Mutating a nanobody against a class I SAM-dependent methyltransferase

The target, a class I SAM-dependent methyltransferase from Bacillales: MPQDTETERVDLTAMPYADETFDAVICSHVLEHITEDHKAMTELCRVLKPGGWSILQVPIALNFEEILEDPTVTSPQARKEHFGQDDHVRIYNRKGFVGRLEAAGFHIVLFNLAEKYGVEEANLYGLSEKDTLYIGTKKTVPAQ

The starting nanobody, numbered sequentially along its chain: EVQLVESGGGLVQAGGSLRLSCVASGITSHLIFMAWYRQPPGNERDWVATIIVEEEFYADSVKGRFTVSRDNAKNTLYLQMNSLEPEDTATYYCWDYMRKIWGQGTLVTVSS

Modelled complex:
Amino acid sequence: MPQDTETERVDLTAMPYADETFDAVICSHVLEHITEDHKAMTELCRVLKPGGWSILQVPIALNFEEILEDPTVTSPQARKEHFGQDDHVRIYNRKGFVGRLEAAGFHIVLFNLAEKYGVEEANLYGLSEKDTLYIGTKKTVPAQ
Amino acid sequence: EVQLVESGGGLVQAGGSLRLSCVASGITSHLIFMAWYRQPPGNERDWVATIIVEEEFYADSVKGRFTVSRDNAKNTLYLQMNSLEPEDTATYYCWDYMRKIWGQGTLVTVSS
Repeated sequence: MPQDTETERVDLTAMPYADETFDAVICSHVLEHITEDHKAMTELCRVLKPGGWSILQVPIALNFEEILEDPTVTSPQARKEHFGQDDHVRIYNRKGFVGRLEAAGFHIVLFNLAEKYGVEEANLYGLSEKDTLYIGTKKTVPAQ
Repeated sequence: EVQLVESGGGLVQAGGSLRLSCVASGITSHLIFMAWYRQPPGNERDWVATIIVEEEFYADSVKGRFTVSRDNAKNTLYLQMNSLEPEDTATYYCWDYMRKIWGQGTLVTVSS
């Protein structure tokens, strides 16, 4: 069954599930709130079955060359000023986001739906011309 | 309103093949984020296969035997099922991840 993390009250850095429990995981607009995103990404990969898949979405700053994060920025006001939202702890760039996911064990495929199906189609899914869909699979030996 | 209707189920002998269809109506866009699930008699609904844009994913139990595909011109999702086994007996459902709707199901019975 599909699982969606946006309504779950589960600590993504230490999920109470066995290895390889889920066929699919959708994690949308969560990772930018988690200080230890590496742990959360490792856990998301751990709970996927071999050949399982995920949709992994965060706000992406395409013009950034690095992920913007500063662990000393902890108050809601400082986070809003630094990251644009009072509960965000970073702003991802694309290379950084994909790189962290790959280090956690994902293989990432990117699609621009507007390029593939036209901007009107992408807009029906809340995606603009510049937005990218991130699809992750659990890395498996050479079946990529 | 968007509706999904499955068809193509039936009784088939083990080793046989069936092709299921899931036709979408009331849709003005493509079937991009779709899956097949199945519910064996007296059991929970299990994931079978997923097609996301052009990426296909399969449960281990059906890899190499089942193929998911899509015909956008007909707003139809397909599941080609080959080398069927009695354990494949189930009601098969299509699922639209983005619209969060299920089809009504089509029964597949595989006899030994």

All structures and binding effects here are computed rather than measured, and they may be mistaken.

The first design carries S29H/T50S, and predicted affinity increases. In CDR1, serine 29 rests against target E121, and the larger histidine also reaches L124. In CDR2, shortening threonine 50 to serine all but removes its contact with target W53, while binder V53 picks up target L113. The wider nonpolar contact may help, though neither mutation can be credited alone. This design becomes the template.

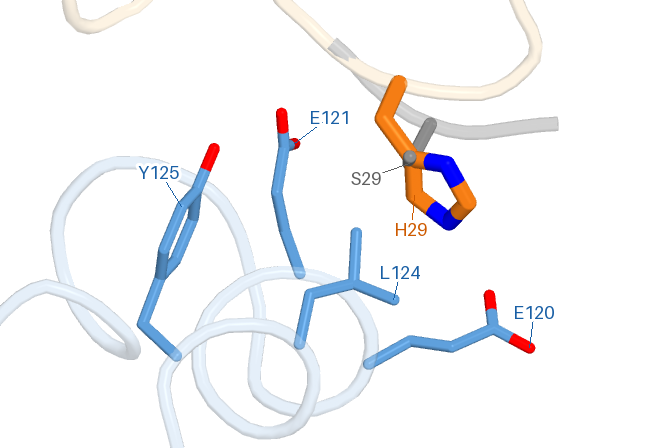
S29H beside target E121, L124 and Y125, with the old side chain in gray, the new one in orange and the target in blue. Each close-up shows one of several predicted models, with close polar atoms joined by dashes; the description keeps to bonds found in a majority of the models.

F33D/M98Y is predicted to be severely damaging. In the template, F33 of CDR1 lies against target I55, Y125 and L133, and M98 of CDR3 also meets Y125. The variant has no reliable pose, but a short, charged aspartate seems a poor substitute for a ring on this hydrophobic surface. The tyrosine may contribute too.

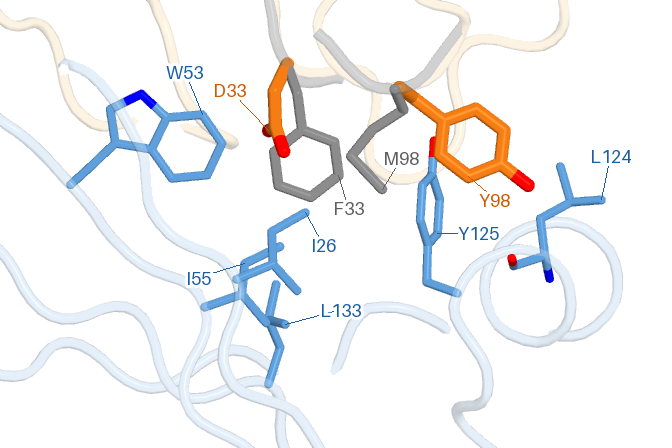
F33D/M98Y laid onto the template's pose, near target I55, Y125 and L133.

With H29A/F33E, predicted affinity decreases sharply and the binder cannot be placed with confidence. Alanine removes the ring that touches target E121 and L124, while glutamate brings another acid to the nonpolar site of F33. The likely cost is shedding water from a carboxylate that has no positive partner.

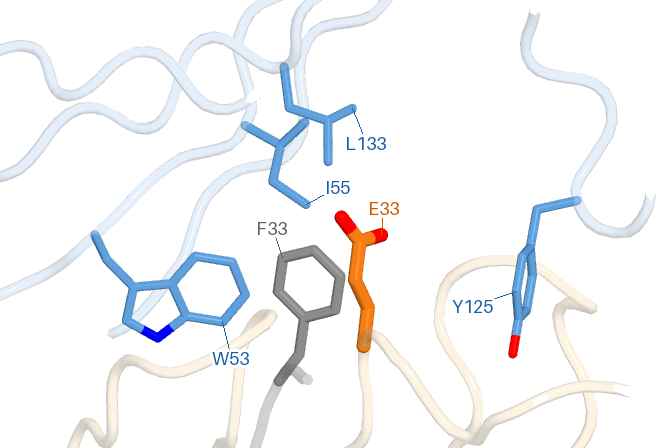
F33E among target W53, I55, Y125 and L133.

The predicted effect of H29S/M98L is negative. Position 29 reverts to the serine that did not reach target L124, and a branched leucine replaces the flexible methionine against Y125. Leucine may fit less well there, but the pose is too uncertain to show it.

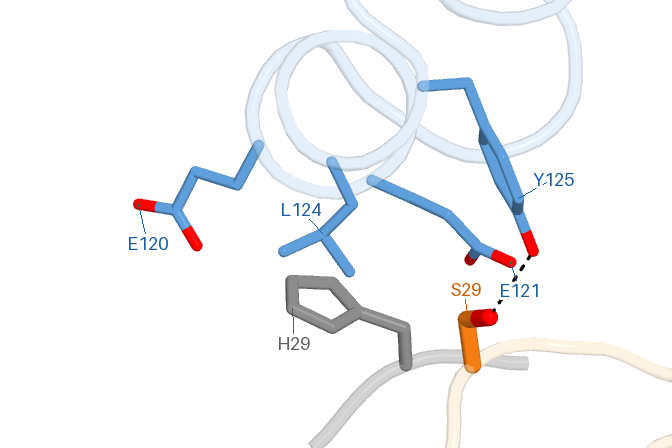
H29S beside target E121, L124 and Y125.

H29K/V53M brings a large decrease in predicted affinity, with no dependable pose. Lysine might seem a natural partner for target E121, but any such benefit is not apparent here. Binder V53, in CDR2, is surrounded by target F111, L113, K116 and I135, where a longer methionine could be hard to accommodate.

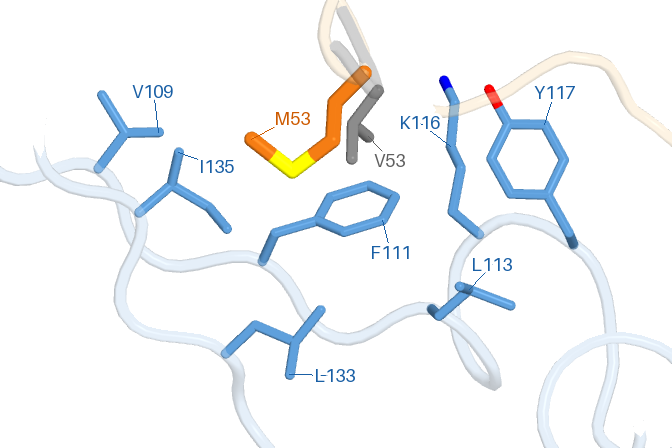
V53M near target F111, L113, K116 and I135.

The single mutation H30P is predicted to be damaging. This CDR1 histidine lies against target Y117 and E121 and hydrogen-bonds to E121 through both side chain and backbone. Proline has neither a polar side chain nor a backbone NH, and it constrains the loop. Those losses are a plausible cause, although the new pose is unresolved.

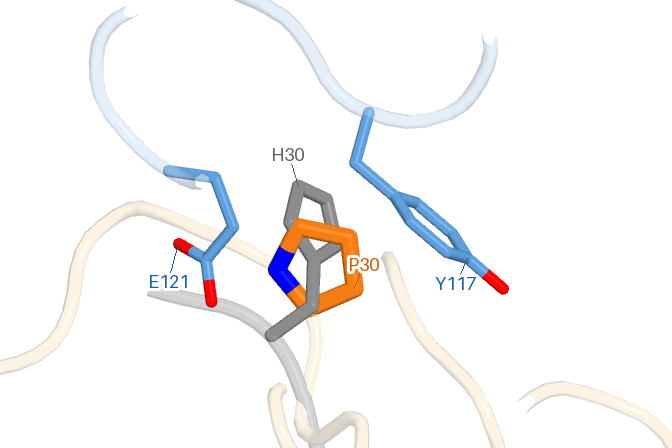
H30P next to target Y117 and E121.

For M34T/F57M, the predicted effect is positive. Position 34 in CDR1 makes no steady contact with either side chain. In CDR2, methionine 57 keeps the phenylalanine's contact with target T137 but trades W53 for G51. The pose shifts: binder I32 moves from target E121 toward F111, binder F33 exchanges I55 and Y125 for I135, and binder I52 reaches T137. A flexible methionine may let the loops settle differently, but an indirect effect of threonine is also possible. Both mutations enter the template.

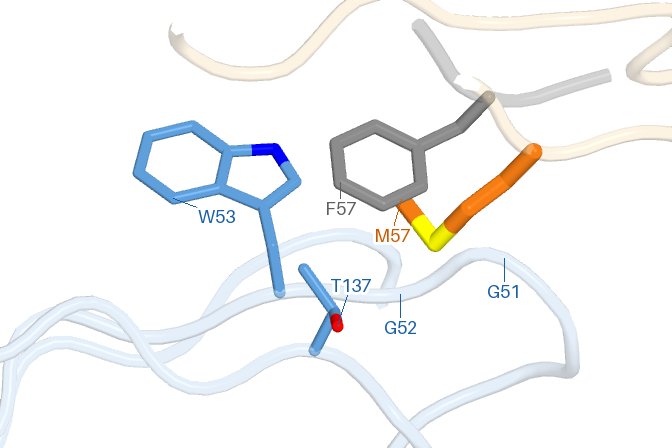
F57M near target G51, G52, W53 and T137.

Made alone, H29S is predicted to be tolerated. Serine keeps target E121, loses L124 and forms a hydrogen bond to Y125, while the backbone of binder Y58 bonds to target T140. These exchanges appear to balance, and the template keeps histidine. The result points to M98L in the earlier H29S/M98L design, although the template has changed since.

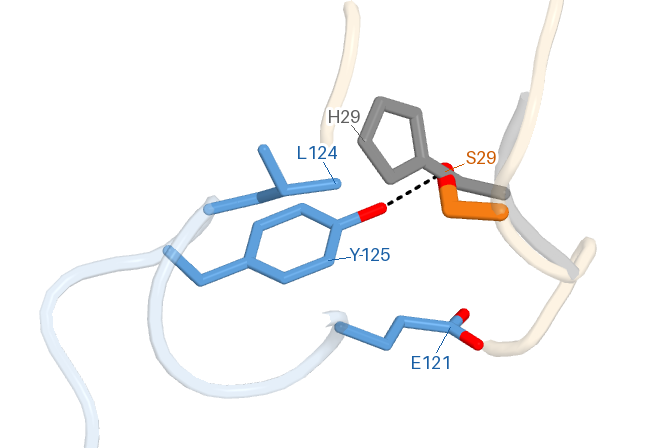
H29S with target E121, L124 and Y125.

E55D leaves predicted affinity about the same. This CDR2 glutamate hydrogen-bonds to target H107 and lies against V109. Aspartate keeps the hydrogen bond, leaves V109, and adds a hydrogen bond to T137 and a salt bridge to K139. Such bonds may merely repay the cost of displacing water. The mutation is not kept.

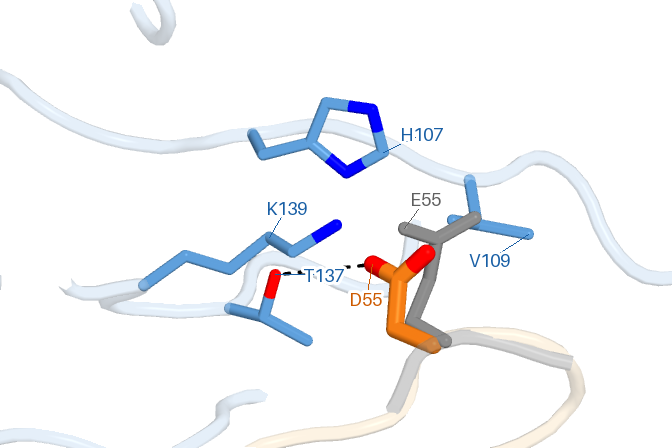
E55D among target H107, V109, T137 and K139.

The predicted effect of F33L/M98Y is strongly negative, and no convincing pose emerges. In this template, binder F33 contacts target W53 and I135, and binder M98 contacts Y125. Leucine is still hydrophobic, so ring size or shape may matter at 33, but the bulky tyrosine at 98 could equally be responsible.

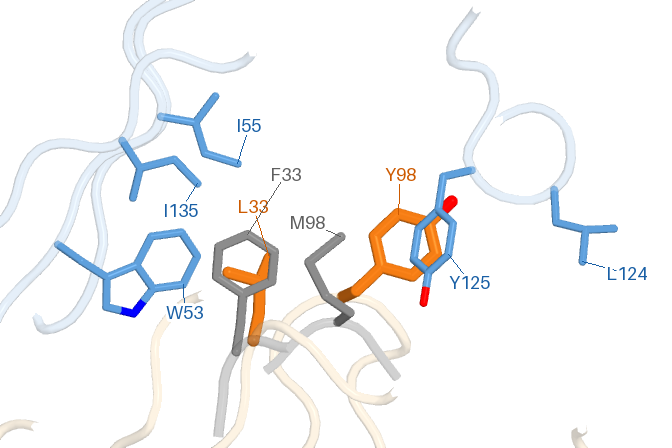
F33L/M98Y near target W53, L124, Y125 and I135.

H29W/I32L is predicted to be neutral. Tryptophan covers the same target residues as histidine, E121 and L124. Leucine 32, in CDR1, keeps Y117 but lets go of F111 and L113. Elsewhere, binder F33 regains target Y125 and binder M57 reaches W53, while binder E55 loses H107. The contacts seem redistributed without net benefit, and the template stands.

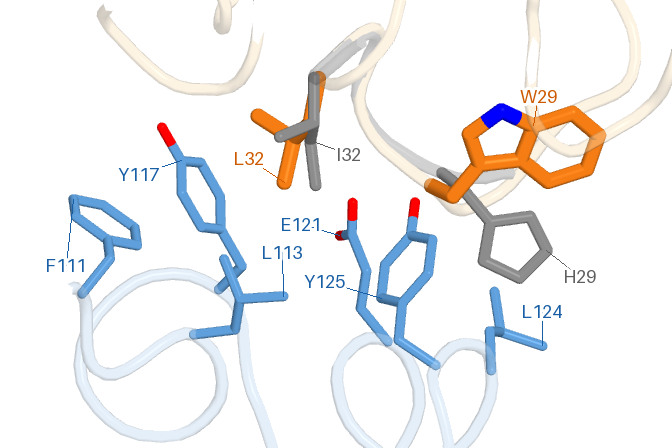
H29W/I32L with target F111, L113, Y117, E121 and L124.

Predicted affinity decreases steeply with F33N/I52R. Binder F33 and the CDR2 residue I52 both rest on target W53, with I135 and T137 as their other respective partners. The variant cannot be positioned reliably, but a polar amide and a charged arginine are probably ill suited to covering this aromatic ring.

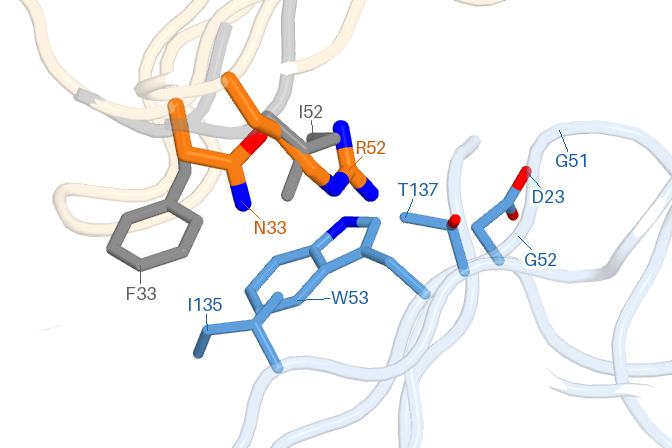
F33N/I52R laid onto the template's pose, near target W53, I135 and T137.

I32Y is predicted to be tolerated. Tyrosine keeps target F111 and Y117, swaps L113 for K116 and makes a backbone hydrogen bond to Y117. Binder H30 also gains a backbone bond to Y117 but loses its bonds to E121, and binder H29 leaves L124. The gains and losses appear to cancel, so isoleucine stays.

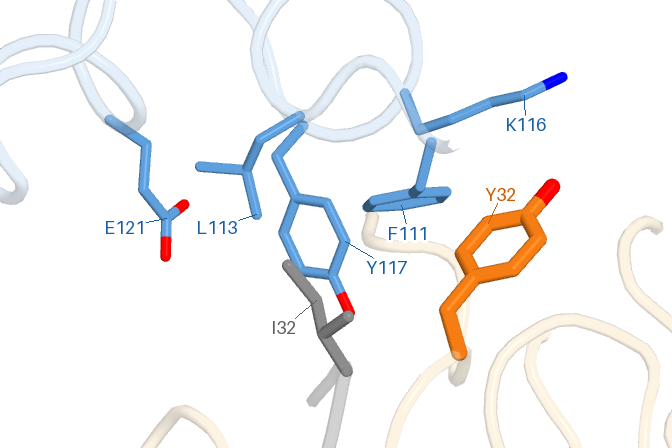
I32Y beside target F111, L113, K116, Y117 and E121.

With E55L, predicted affinity increases greatly. Leucine gives up the hydrogen bond to target H107 and keeps only V109. CDR1 also resettles: binder I32 returns to target E121 from F111 and L113, and binder F33 regains target I55 and Y125 while leaving I135. Since the two acids at position 55 perform alike, the benefit probably comes from replacing a charge with a nonpolar group against V109, perhaps aided by the repacking. This design becomes the template.

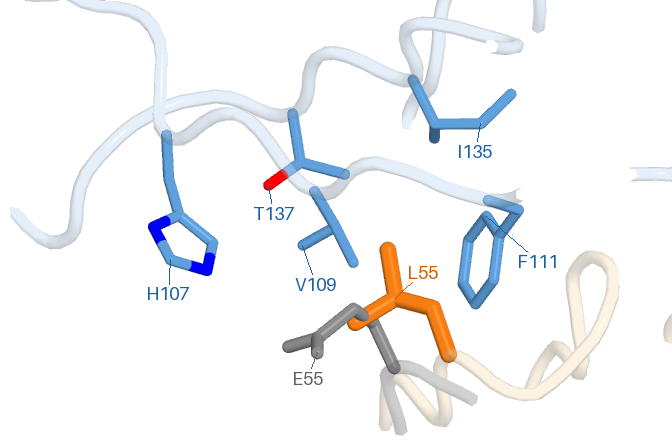
E55L near target H107, V109 and F111.

F33L/V53W is predicted to be highly damaging. Of the target residues under F33, leucine retains W53 and loses I55, Y125 and L133. The binder's new tryptophan keeps target F111 and L113, drops K116, and spreads onto I55, L133 and I135. Meanwhile binder I32, I52 and L55 lose target E121, I135 and V109, respectively. The bulky ring may displace its neighbors without making up for the missing phenylalanine. The template is retained.

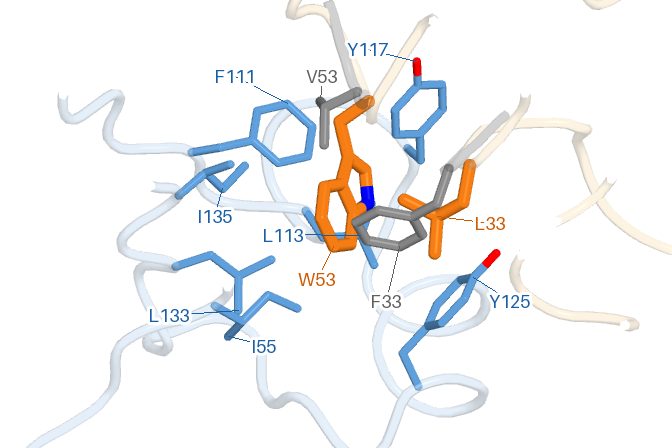
F33L/V53W among target I55, F111, L113, Y125, L133 and I135.

The best design overall carries S29H/M34T/T50S/E55L/F57M. Its modelled interface is confident, and its predicted affinity is far higher than that of the starting nanobody.

Its sequence: EVQLVESGGGLVQAGGSLRLSCVASGITHHLIFTAWYRQPPGNERDWVASIIVELEMYADSVKGRFTVSRDNAKNTLYLQMNSLEPEDTATYYCWDYMRKIWGQGTLVTVSS

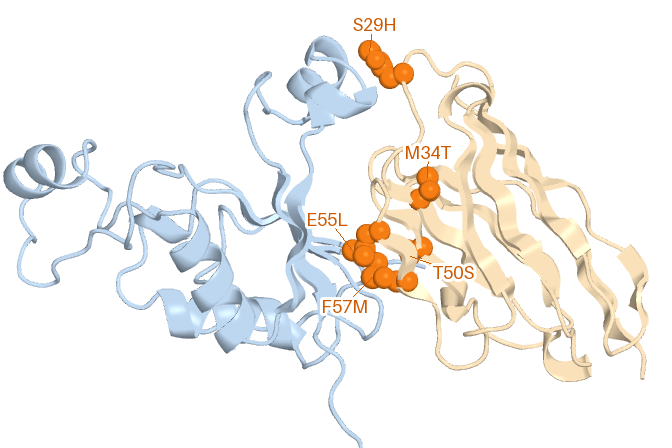
The final complex, with the target in pale blue, the binder in pale orange and the mutated side chains as orange spheres.

The predictions favor a binder that covers the target's hydrophobic strands with well-fitted nonpolar side chains. That means phenylalanine at binder position 33, against target W53, I55, Y125 and L133; isoleucine at 52, against W53 and I135; and a compact valine at 53, against F111 and L113. Methionine is favored at 98, against target I26 and Y125, and suits 57, near G51, W53 and T137. The clearest single preference is for leucine over an acid at 55, facing target V109.

Polar groups serve at the margins. Binder H30 hydrogen-bonds to target E121, and in the final model binder E54 and K100 form salt bridges with target K116 and D4, though those pairs remain untested. Position 29 accepts small or aromatic side chains, and position 32 accepts several bulky hydrophobic ones.

The predictions argue against proline at binder position 30. They also disfavor replacing F33 or M98, adding charge at 52 and enlarging 53, with the caution that each of these is seen only alongside a second mutation.